# Substitutions in a minibinder against a FlgD Ig-like domain

The target is a FlgD Ig-like domain-containing protein from a Chlorobiaceae bacterium: MMSSGSIEVFRGNTWGPFTPTLQYADGTPYVLPVGATVLFTVKDKTDARADDEHARIRKDWSGGVWSLSSSDTDIPAGVYAYDIKIIGDGIELNSASGVFVVHRRITIRDANV

The starting design is a 77-residue minibinder: SLNSPAFQRLLKLAKKVPDEDMREFVRLVAEGRFDEAQKVLEKLQKKFPGNERVRGIVIIKIPLQNGTVFYLLYVPN

Structure prediction before any mutation:
Amino acid sequence: MMSSGSIEVFRGNTWGPFTPTLQYADGTPYVLPVGATVLFTVKDKTDARADDEHARIRKDWSGGVWSLSSSDTDIPAGVYAYDIKIIGDGIELNSASGVFVVHRRITIRDANV
Amino acid sequence: SLNSPAFQRLLKLAKKVPDEDMREFVRLVAEGRFDEAQKVLEKLQKKFPGNERVRGIVIIKIPLQNGTVFYLLYVPN
Repeated sequence: MMSSGSIEVFRGNTWGPFTPTLQYADGTPYVLPVGATVLFTVKDKTDARADDEHARIRKDWSGGVWSLSSSDTDIPAGVYAYDIKIIGDGIELNSASGVFVVHRRITIRDANV
Repeated sequence: SLNSPAFQRLLKLAKKVPDEDMREFVRLVAEGRFDEAQKVLEKLQKKFPGNERVRGIVIIKIPLQNGTVFYLLYVPN
């Protein structure tokens, strides 16, 4: 059984931006369908239900750039489950799940200038 | 993509780490051979355990149900 690689962030830090590379199994570049959206979902491991009402993070990406804001990652430190899903042009594909780790930050203060 | 900020940071790091395994890693990433690149990365990180930029390189593999794969490359500043 295959799993997705771990993602790790400090609570409240930005993550990305990334431009991930998408490939077929043989390494050939795979181009997302025009208008496709990548749905990113993070849930408590014990609450990975079908509906997304209890998700800790829900982020939709179009145009191939993946990022999370400081407000997106401002969730309690801990270990969560994540996956992605591609939707568009008659395609609906989920990834294997992976672990999303939120680390406690040492510097909590915001810039005061 | 070869124009990505992560790949450009990798090229800069490779100039500072003149090593055959680093050159191989750069080549594999440039060719999109990320599973092979991951094996070389593990070797590099054992070879240079005190280099925090080398230690901080991460490849994240996210396979989809149809057998396609997203790869994310992170290279520290």

The site is largely β-sheet edge. The binder's first strand makes backbone hydrogen bonds with target Gly5, Asn94 and Ala96, and its second with target Thr21 and Gln23. Their side chains meet a hydrophobic patch that includes target Trp15, Phe18, Pro20, Leu22, Trp66 and Ile84.

All structures and binding outcomes here are computed, with none measured. Each mutant is built from and compared with the reference, the best design so far.

## p.Gly32Gln and p.Tyr71Phe

Binder Gly32 hydrogen-bonds through its backbone to target Gln23, while binder Tyr71 pairs with target Thr21 and lies against Gln23. The mutant is predicted to bind far worse. It docks differently, with Gln32 beside target Ala96 and Ser97, and Phe71 against target Met2, Ser3 and Ser4. Either losing glycine's backbone freedom or losing the tyrosine hydroxyl could be responsible.

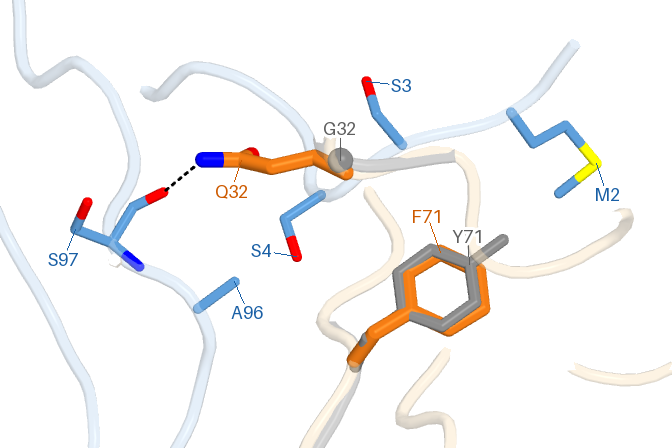
p.Tyr71Phe and p.Gly32Gln near target Met2, Ser3, Ser4, Ala96 and Ser97, with the old binder laid onto the new pose (old side chains gray, new ones orange, target residues blue). The close-ups each come from a single predicted structure, whose polar contacts are dashed; the description keeps to bonds found in a majority of the models.

## p.Phe70Met and p.Leu73Gln

Binder Phe70 sits among target Pro20, Leu22, Trp66, Ile84 and Ile86, and binder Leu73 grazes target Phe18. Given these substitutions, the binder is expected to bind better, and both are carried forward. Met70 keeps target Leu22, Trp66 and Ile84, while Gln73 adds a backbone hydrogen bond with target Thr19. A flexible side chain may fit between the strands more easily than a ring, though the longer pairing could also contribute.

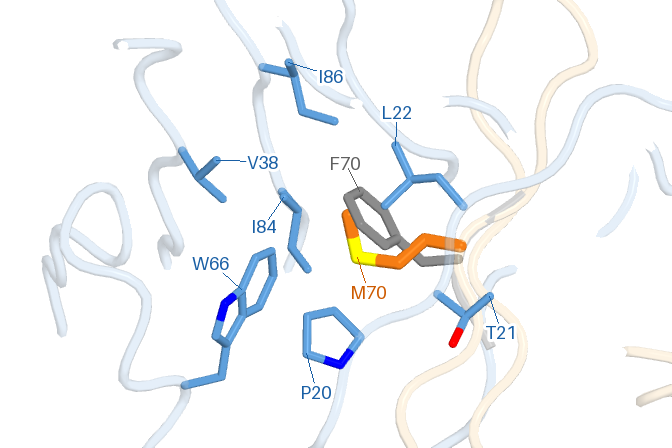
p.Phe70Met among target Pro20, Leu22, Trp66, Ile84 and Ile86.

## p.Phe34Ile and p.Pro63Leu

Binder Phe34, on a helix, covers target Thr21 and Gln23. Binder Pro63 contacts target Met2 and Ser4 and pairs with Ala96. Predicted binding strength is far lower than for the reference. Ile34 only brushes target Gln23, whereas Leu63 keeps the pairing and gains a backbone hydrogen bond to target Ser4. The cost may lie in the shorter reach at 34 or in losing proline's rigidity.

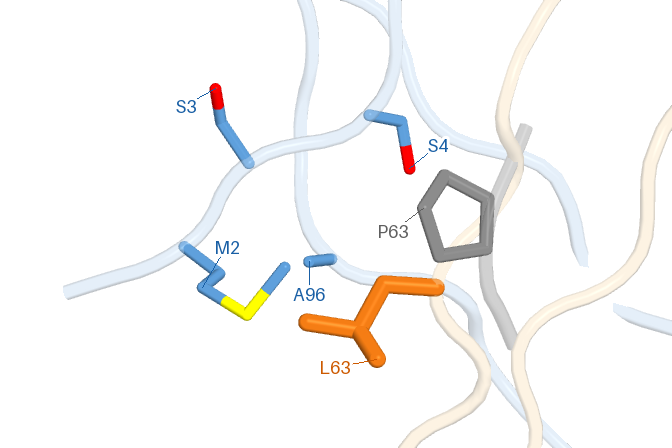
p.Pro63Leu beside target Met2, Ser3, Ser4 and Ala96.

## p.Thr68Ile and p.Gln73Leu

Binder Thr68 touches target Gln23 and Tyr24, and binder Gln73 pairs with target Thr19. This mutant probably binds better, by the prediction, and becomes the reference. Ile68 rests against target Tyr24 and Tyr30, while the restored Leu73 loses the Thr19 bond. Isoleucine keeps threonine's strand-friendly β-branching and plausibly offers the rings a better nonpolar surface. The modelled gain over the start evidently does not require Gln73.

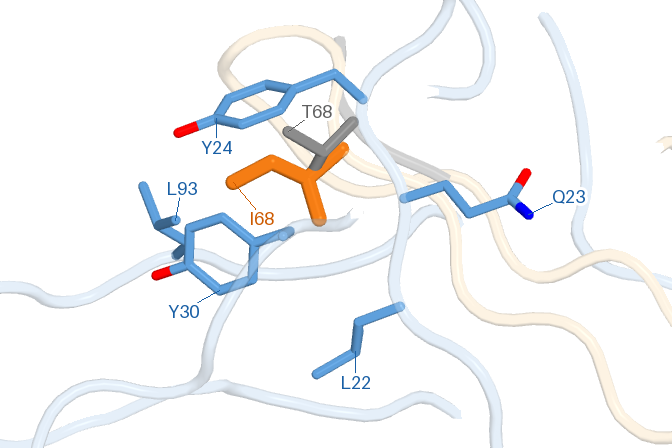
p.Thr68Ile near target Leu22, Gln23, Tyr24, Tyr30 and Leu93.

## p.Phe34Val and p.Leu64His

Binder Phe34 rests on target Thr21, and binder Leu64 contacts target Ile84, Ile86 and Leu93 through Ser95. With these substitutions, binding is expected to be far weaker. Val34 has no lasting target contact. His64 hydrogen-bonds to the backbone of target Leu93 but loses Ile84. A polar ring may suit these aliphatic neighbours poorly, and the lost cover at 34 may add to the damage.

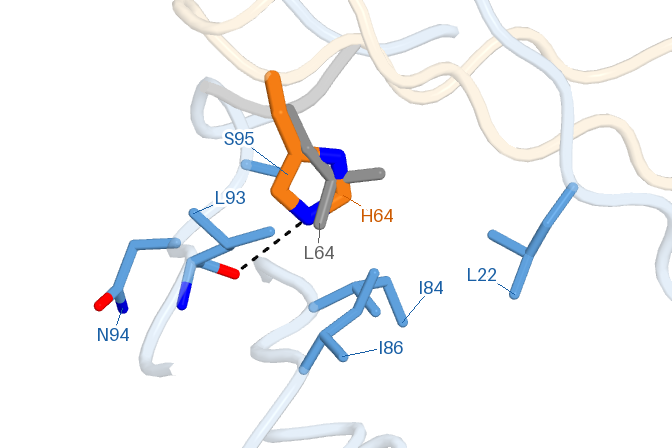
p.Leu64His near target Ile84, Ile86, Leu93, Asn94 and Ser95.

## p.Ile68Gln and p.Leu72Phe

Binder Ile68 meets target Tyr24 and Tyr30, and binder Leu72 meets target Trp15, Phe18 and Pro20. Computed affinity falls far below the reference's. The pose shifts, leaving Gln68 scarcely in reach of target Tyr24 and Phe72 against target Phe18, Pro20 and Trp66. The larger ring may displace the strand just as its other end loses a hydrophobic hold.

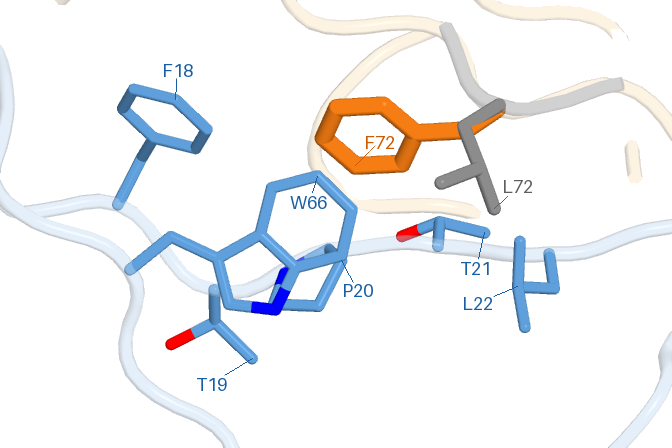
p.Leu72Phe near target Phe18, Pro20 and Trp66, with the old binder laid onto the new pose.

## p.Lys61Tyr and p.Tyr71Phe

Binder Lys61 pairs with target Gly5, while binder Tyr71 pairs with target Thr21 and touches Gln23. The mutant is modelled as binding far worse. The strands trade partners: Tyr61 now pairs with target Gln23, and Phe71 with target Ala96. Both Phe71 mutants change pose, which suggests that the hydroxyl helps set the orientation, although neither isolates it.

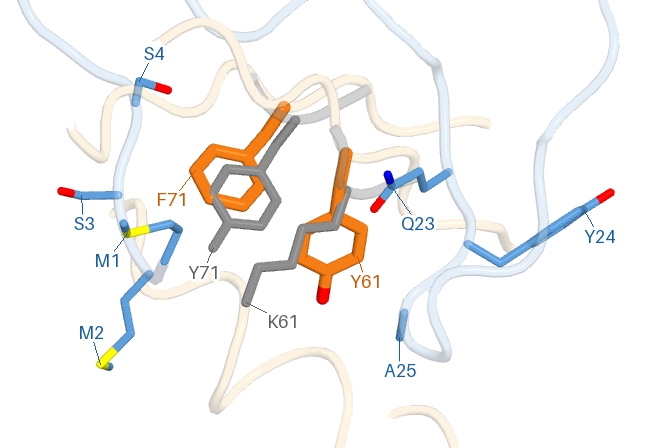
p.Tyr71Phe and p.Lys61Tyr near target Ser3, Ser4, Gln23, Tyr24 and Ala25, with the old binder laid onto the new pose.

## p.Phe34Ile and p.Ile68Glu

Binder Phe34 covers target Thr21, and binder Ile68 lies against target Tyr24 and Tyr30. Given this pair, the binder is predicted to bind far more weakly. It adopts another pose, with Ile34 off the target and Glu68 beside target Gly5. A carboxylate is probably a poor partner for the tyrosine rings, but Ile34 may share the blame.

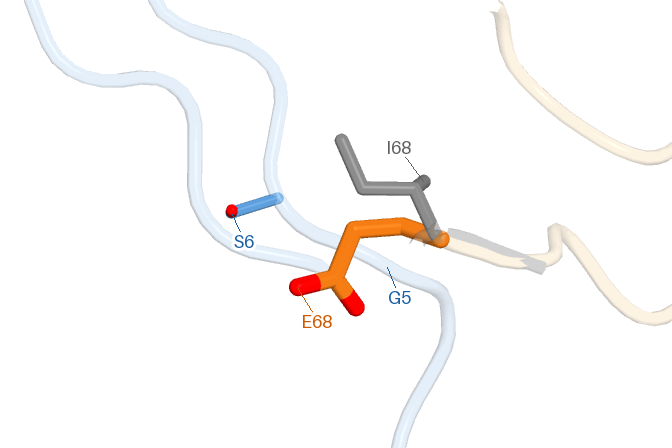
p.Ile68Glu near target Gly5 and Ser6, with the old binder laid onto the new pose.

## p.Arg9Ala and p.Ile62Val

Binder Arg9 skims target Pro17, and binder Ile62 contacts target Ser4, Tyr82 and Ile84. Predicted binding strength seems about level with the reference, which stays unchanged. Ala9 leaves the interface, and Val62 keeps target Ser4 and Ile84 without Tyr82. The arginine appears dispensable, and valine seems to preserve enough of the branched hydrophobic shape.

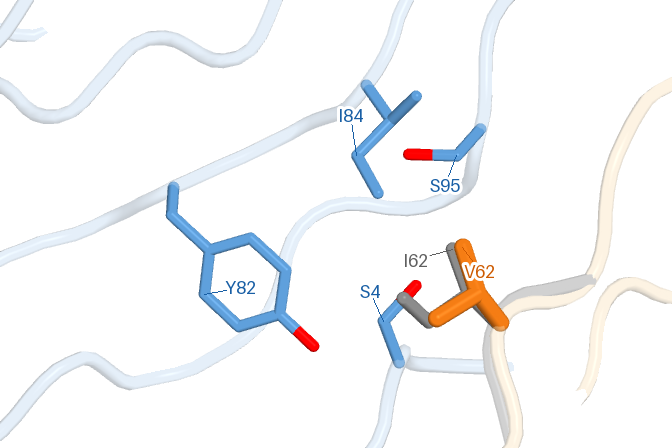
p.Ile62Val beside target Ser4, Tyr82, Ile84 and Ser95.

## p.Ser4Leu and p.Tyr71His

Binder Ser4 lies just within reach of target Thr19, while binder Tyr71 pairs with target Thr21 and leans on Gln23. The mutant is computed to bind worse. Leu4 makes fuller contact with target Thr19, and His71 keeps the backbone pairing but loses target Gln23. The smaller ring may cover this edge less well, though an effect of Leu4 cannot be excluded.

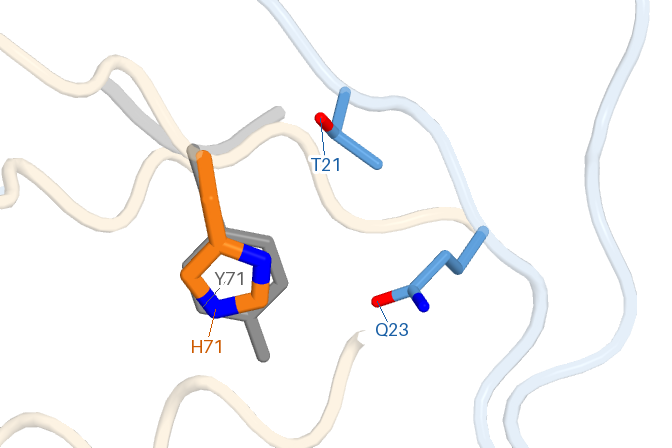
p.Tyr71His beside target Thr21 and Gln23.

## p.Phe34Val and p.Ile60Thr

Binder Phe34 contacts target Thr21, and binder Ile60 reaches target Gly5, Ile7 and Trp15. With these substitutions, the binder is expected to bind far worse. Val34 only grazes target Gln23, and Thr60 retains just target Gly5. Both remove nonpolar surface from the interface, the likely cause. Every mutant that shrinks Phe34 fares much worse, though always with a second substitution.

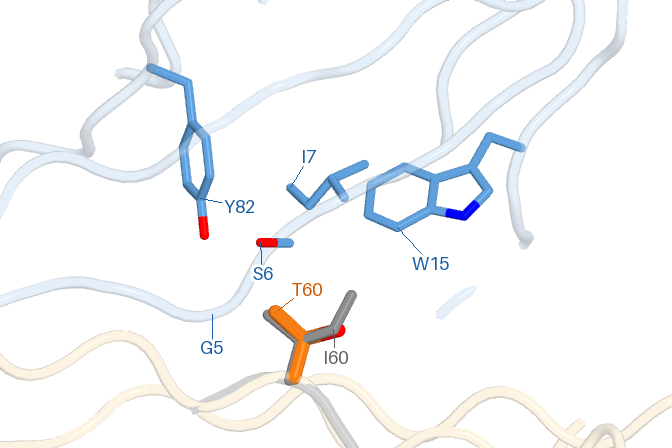
p.Ile60Thr near target Gly5, Ile7, Trp15 and Tyr82.

## p.Pro5Glu and p.Leu64Lys

Binder Pro5 touches target Pro17, and binder Leu64 lies along target Ile84, Ile86 and Leu93 through Ser95. Modelled affinity is far lower than for the reference. The binder docks differently, with Glu5 making no stable contact and Lys64 keeping only target Leu93. As with histidine, a polar group at 64 may be costly to bury, although the lost proline could also matter.

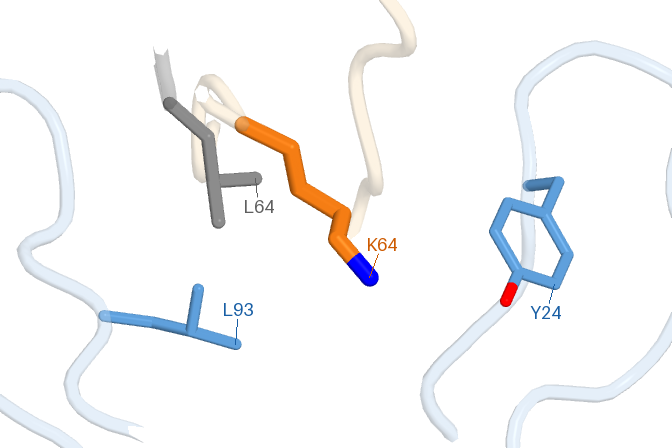
p.Leu64Lys near target Tyr24 and Leu93, with the old binder laid onto the new pose.

## p.Ile60Lys and p.Leu72Glu

Binder Ile60 contacts target Gly5, Ile7 and Trp15, and binder Leu72 contacts target Trp15, Phe18 and Pro20. This mutant is predicted to bind far worse. No reliable complex emerges, so its contacts cannot be read. Both charges would face the hydrophobic surface around target Trp15, where shedding their water is probably too expensive.

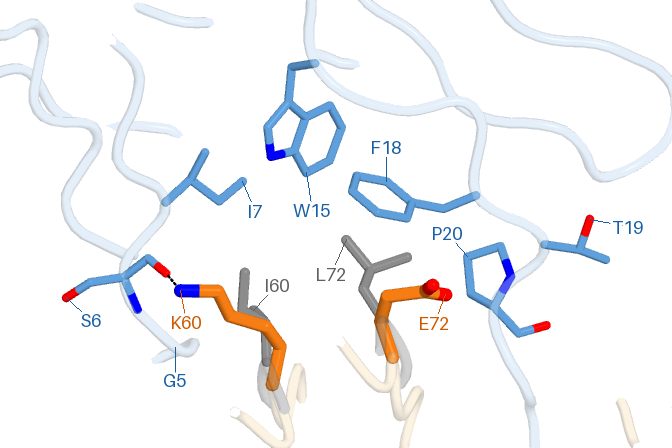
p.Ile60Lys and p.Leu72Glu with target Gly5, Ile7, Trp15, Phe18 and Pro20.

## p.Met70Leu and p.Tyr74Lys

Binder Met70 now reaches target Pro20, Leu22, Val38, Trp61 and Ile84, and binder Tyr74 rests on target Phe18. Given these substitutions, the binder is expected to bind better, and both enter the reference. Leu70 contacts target Pro20, Leu22 and Trp66, and Lys74 stays against target Phe18, which binder Val58 and Ile60 also meet. Leucine may fill the pocket with less loss of flexibility than methionine, but its share cannot be separated from lysine's.

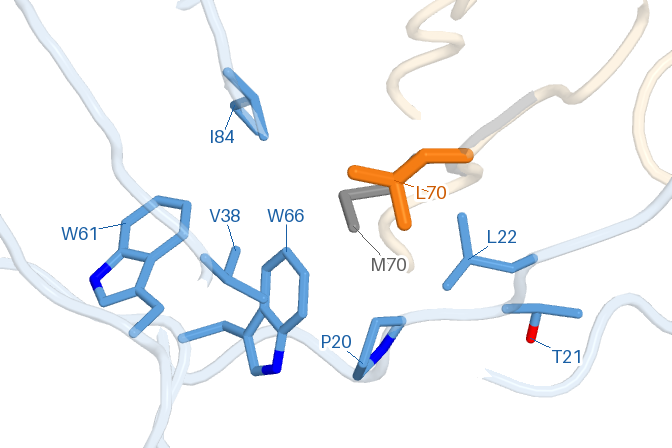
p.Met70Leu among target Pro20, Leu22, Val38, Trp61, Trp66 and Ile84.

## p.Leu72Ile and p.Lys74Glu

Binder Leu72 sits against target Phe18, Pro20 and Trp66, and binder Lys74 against target Phe18. Predicted binding strength is lower than for the reference. Ile72 adds target Trp15, to which Glu74 also hydrogen-bonds. However, binder Val58 and Ile60 leave target Phe18, and the backbone bond that binder Leu73 has regained with target Thr19 disappears. Altered branching or reversed charge may unsettle this end of the strand.

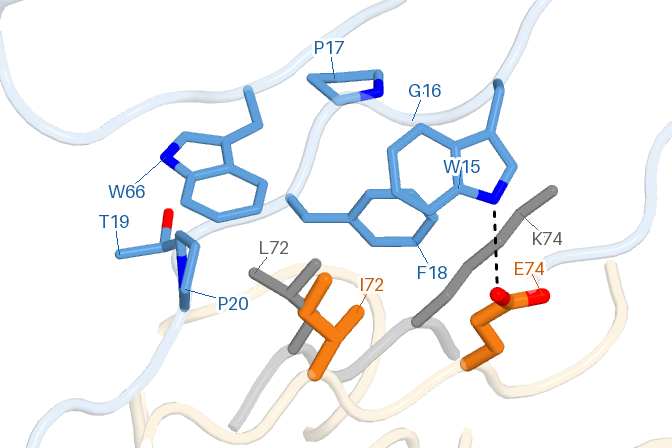
p.Leu72Ile and p.Lys74Glu near target Trp15, Phe18, Thr19, Pro20 and Trp66.

## p.Ile62Leu and p.Ile68Tyr

Binder Ile62 touches target Ser4 and Ile84, and binder Ile68 touches target Tyr24 and Tyr30. The mutant binds worse, according to the prediction. Both keep their partners, with Leu62 adding target Ser95 and Tyr68 adding target Leu22 and Leu93, while binder Ile60 loses target Trp15. The contacts give no clear explanation, though both substitutions remove β-branching, which may help hold the strands in shape.

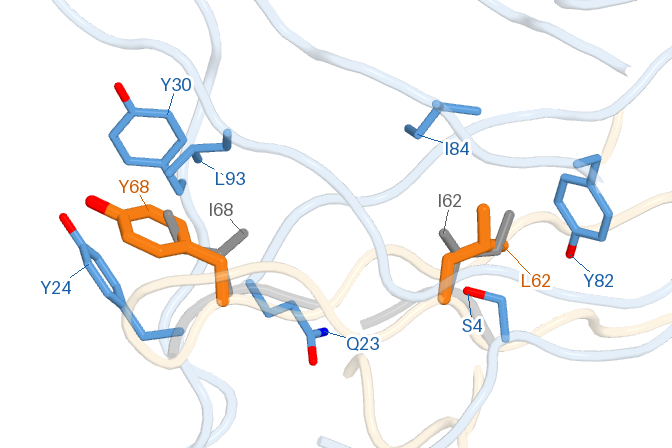
p.Ile68Tyr and p.Ile62Leu near target Ser4, Tyr24, Tyr30, Ile84 and Leu93.

## p.Ile68Asn and p.Leu72Asn

Binder Ile68 lies against target Tyr24 and Tyr30, and binder Leu72 against target Phe18, Pro20 and Trp66. With asparagine at both, binding is expected to be far weaker. The model cannot place the binder with confidence. Asparagine is polar and a poor strand former, so it probably undermines both the hydrophobic contacts and the pairing.

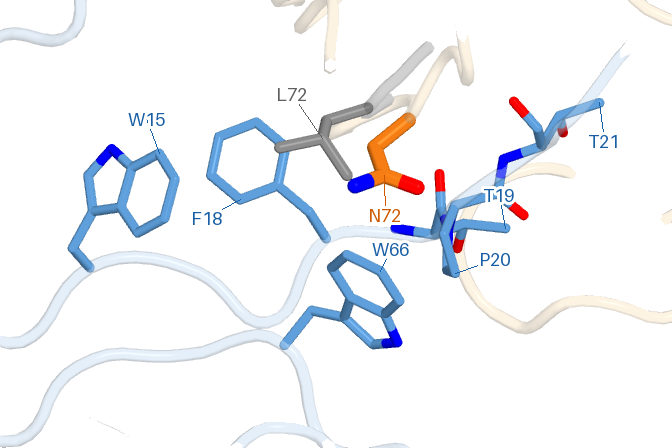
p.Leu72Asn near target Trp15, Phe18, Pro20 and Trp66, with the mutant laid onto the earlier design's pose.

## p.Leu72Met and p.Leu73Phe

Binder Leu72 contacts target Phe18, Pro20 and Trp66, and binder Leu73 pairs with target Thr19. Computed affinity is lower than for the reference. Met72 trades target Pro20 for Trp15, while Phe73 loses the backbone bond and only brushes target Phe18 and Thr19. The strand end may sit less snugly, through either substitution.

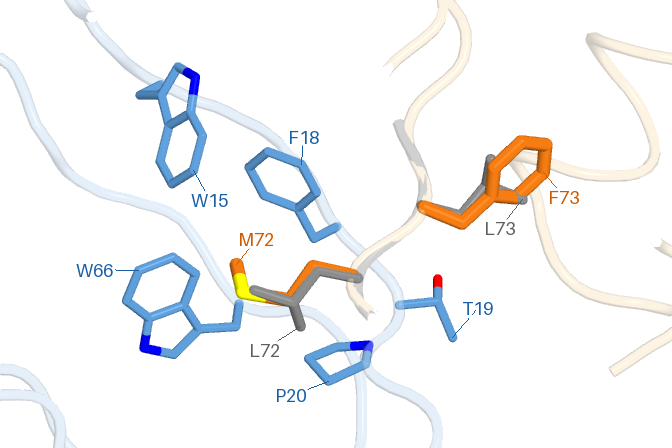
p.Leu72Met and p.Leu73Phe near target Trp15, Phe18, Thr19, Pro20 and Trp66.

## The resulting design

The best design overall carries p.Thr68Ile, p.Phe70Leu and p.Tyr74Lys: SLNSPAFQRLLKLAKKVPDEDMREFVRLVAEGRFDEAQKVLEKLQKKFPGNERVRGIVIIKIPLQNGIVLYLLKVPN

It is predicted to bind far better than the starting design, with a confidently modelled interface.

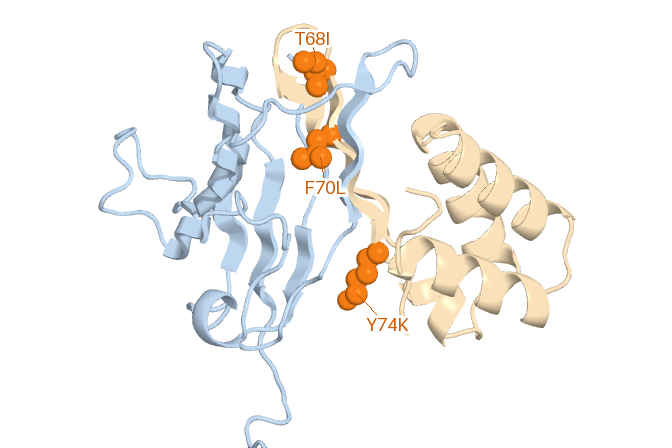
The whole final complex, with the target pale blue, the binder pale orange and side chains that differ from the start as orange spheres.

## What this target wants

The predictions favor two binder strands paired with the target's backbone. Binder positions 61, 63 and 65 bond to target Gly5, Ala96 and Asn94, while 67, 69, 71 and 73 bond to target Ala25, Gln23, Thr21 and Thr19.

Between these edges they favor medium-sized aliphatic side chains, though the evidence comes from paired substitutions. On the binder, that means Ile60 by target Trp15, isoleucine or valine at 62 by target Ile84, Leu64 by target Ser95, and Ile68 against target Tyr24 and Tyr30. Leucines at 70 and 72 cover target Pro20 and Trp66. Binder Phe34 and Tyr71 are worth keeping over target Thr21 and Gln23, and Lys74 is accommodated beside target Phe18.

The predictions argue against polar or charged replacements at binder positions 60, 64, 68 and 72, against shrinking Phe34, and against rings at 68 or 72. Extra contacts or a new hydrogen bond are not enough to improve modelled binding, and the favored designs all preserve the original docking orientation.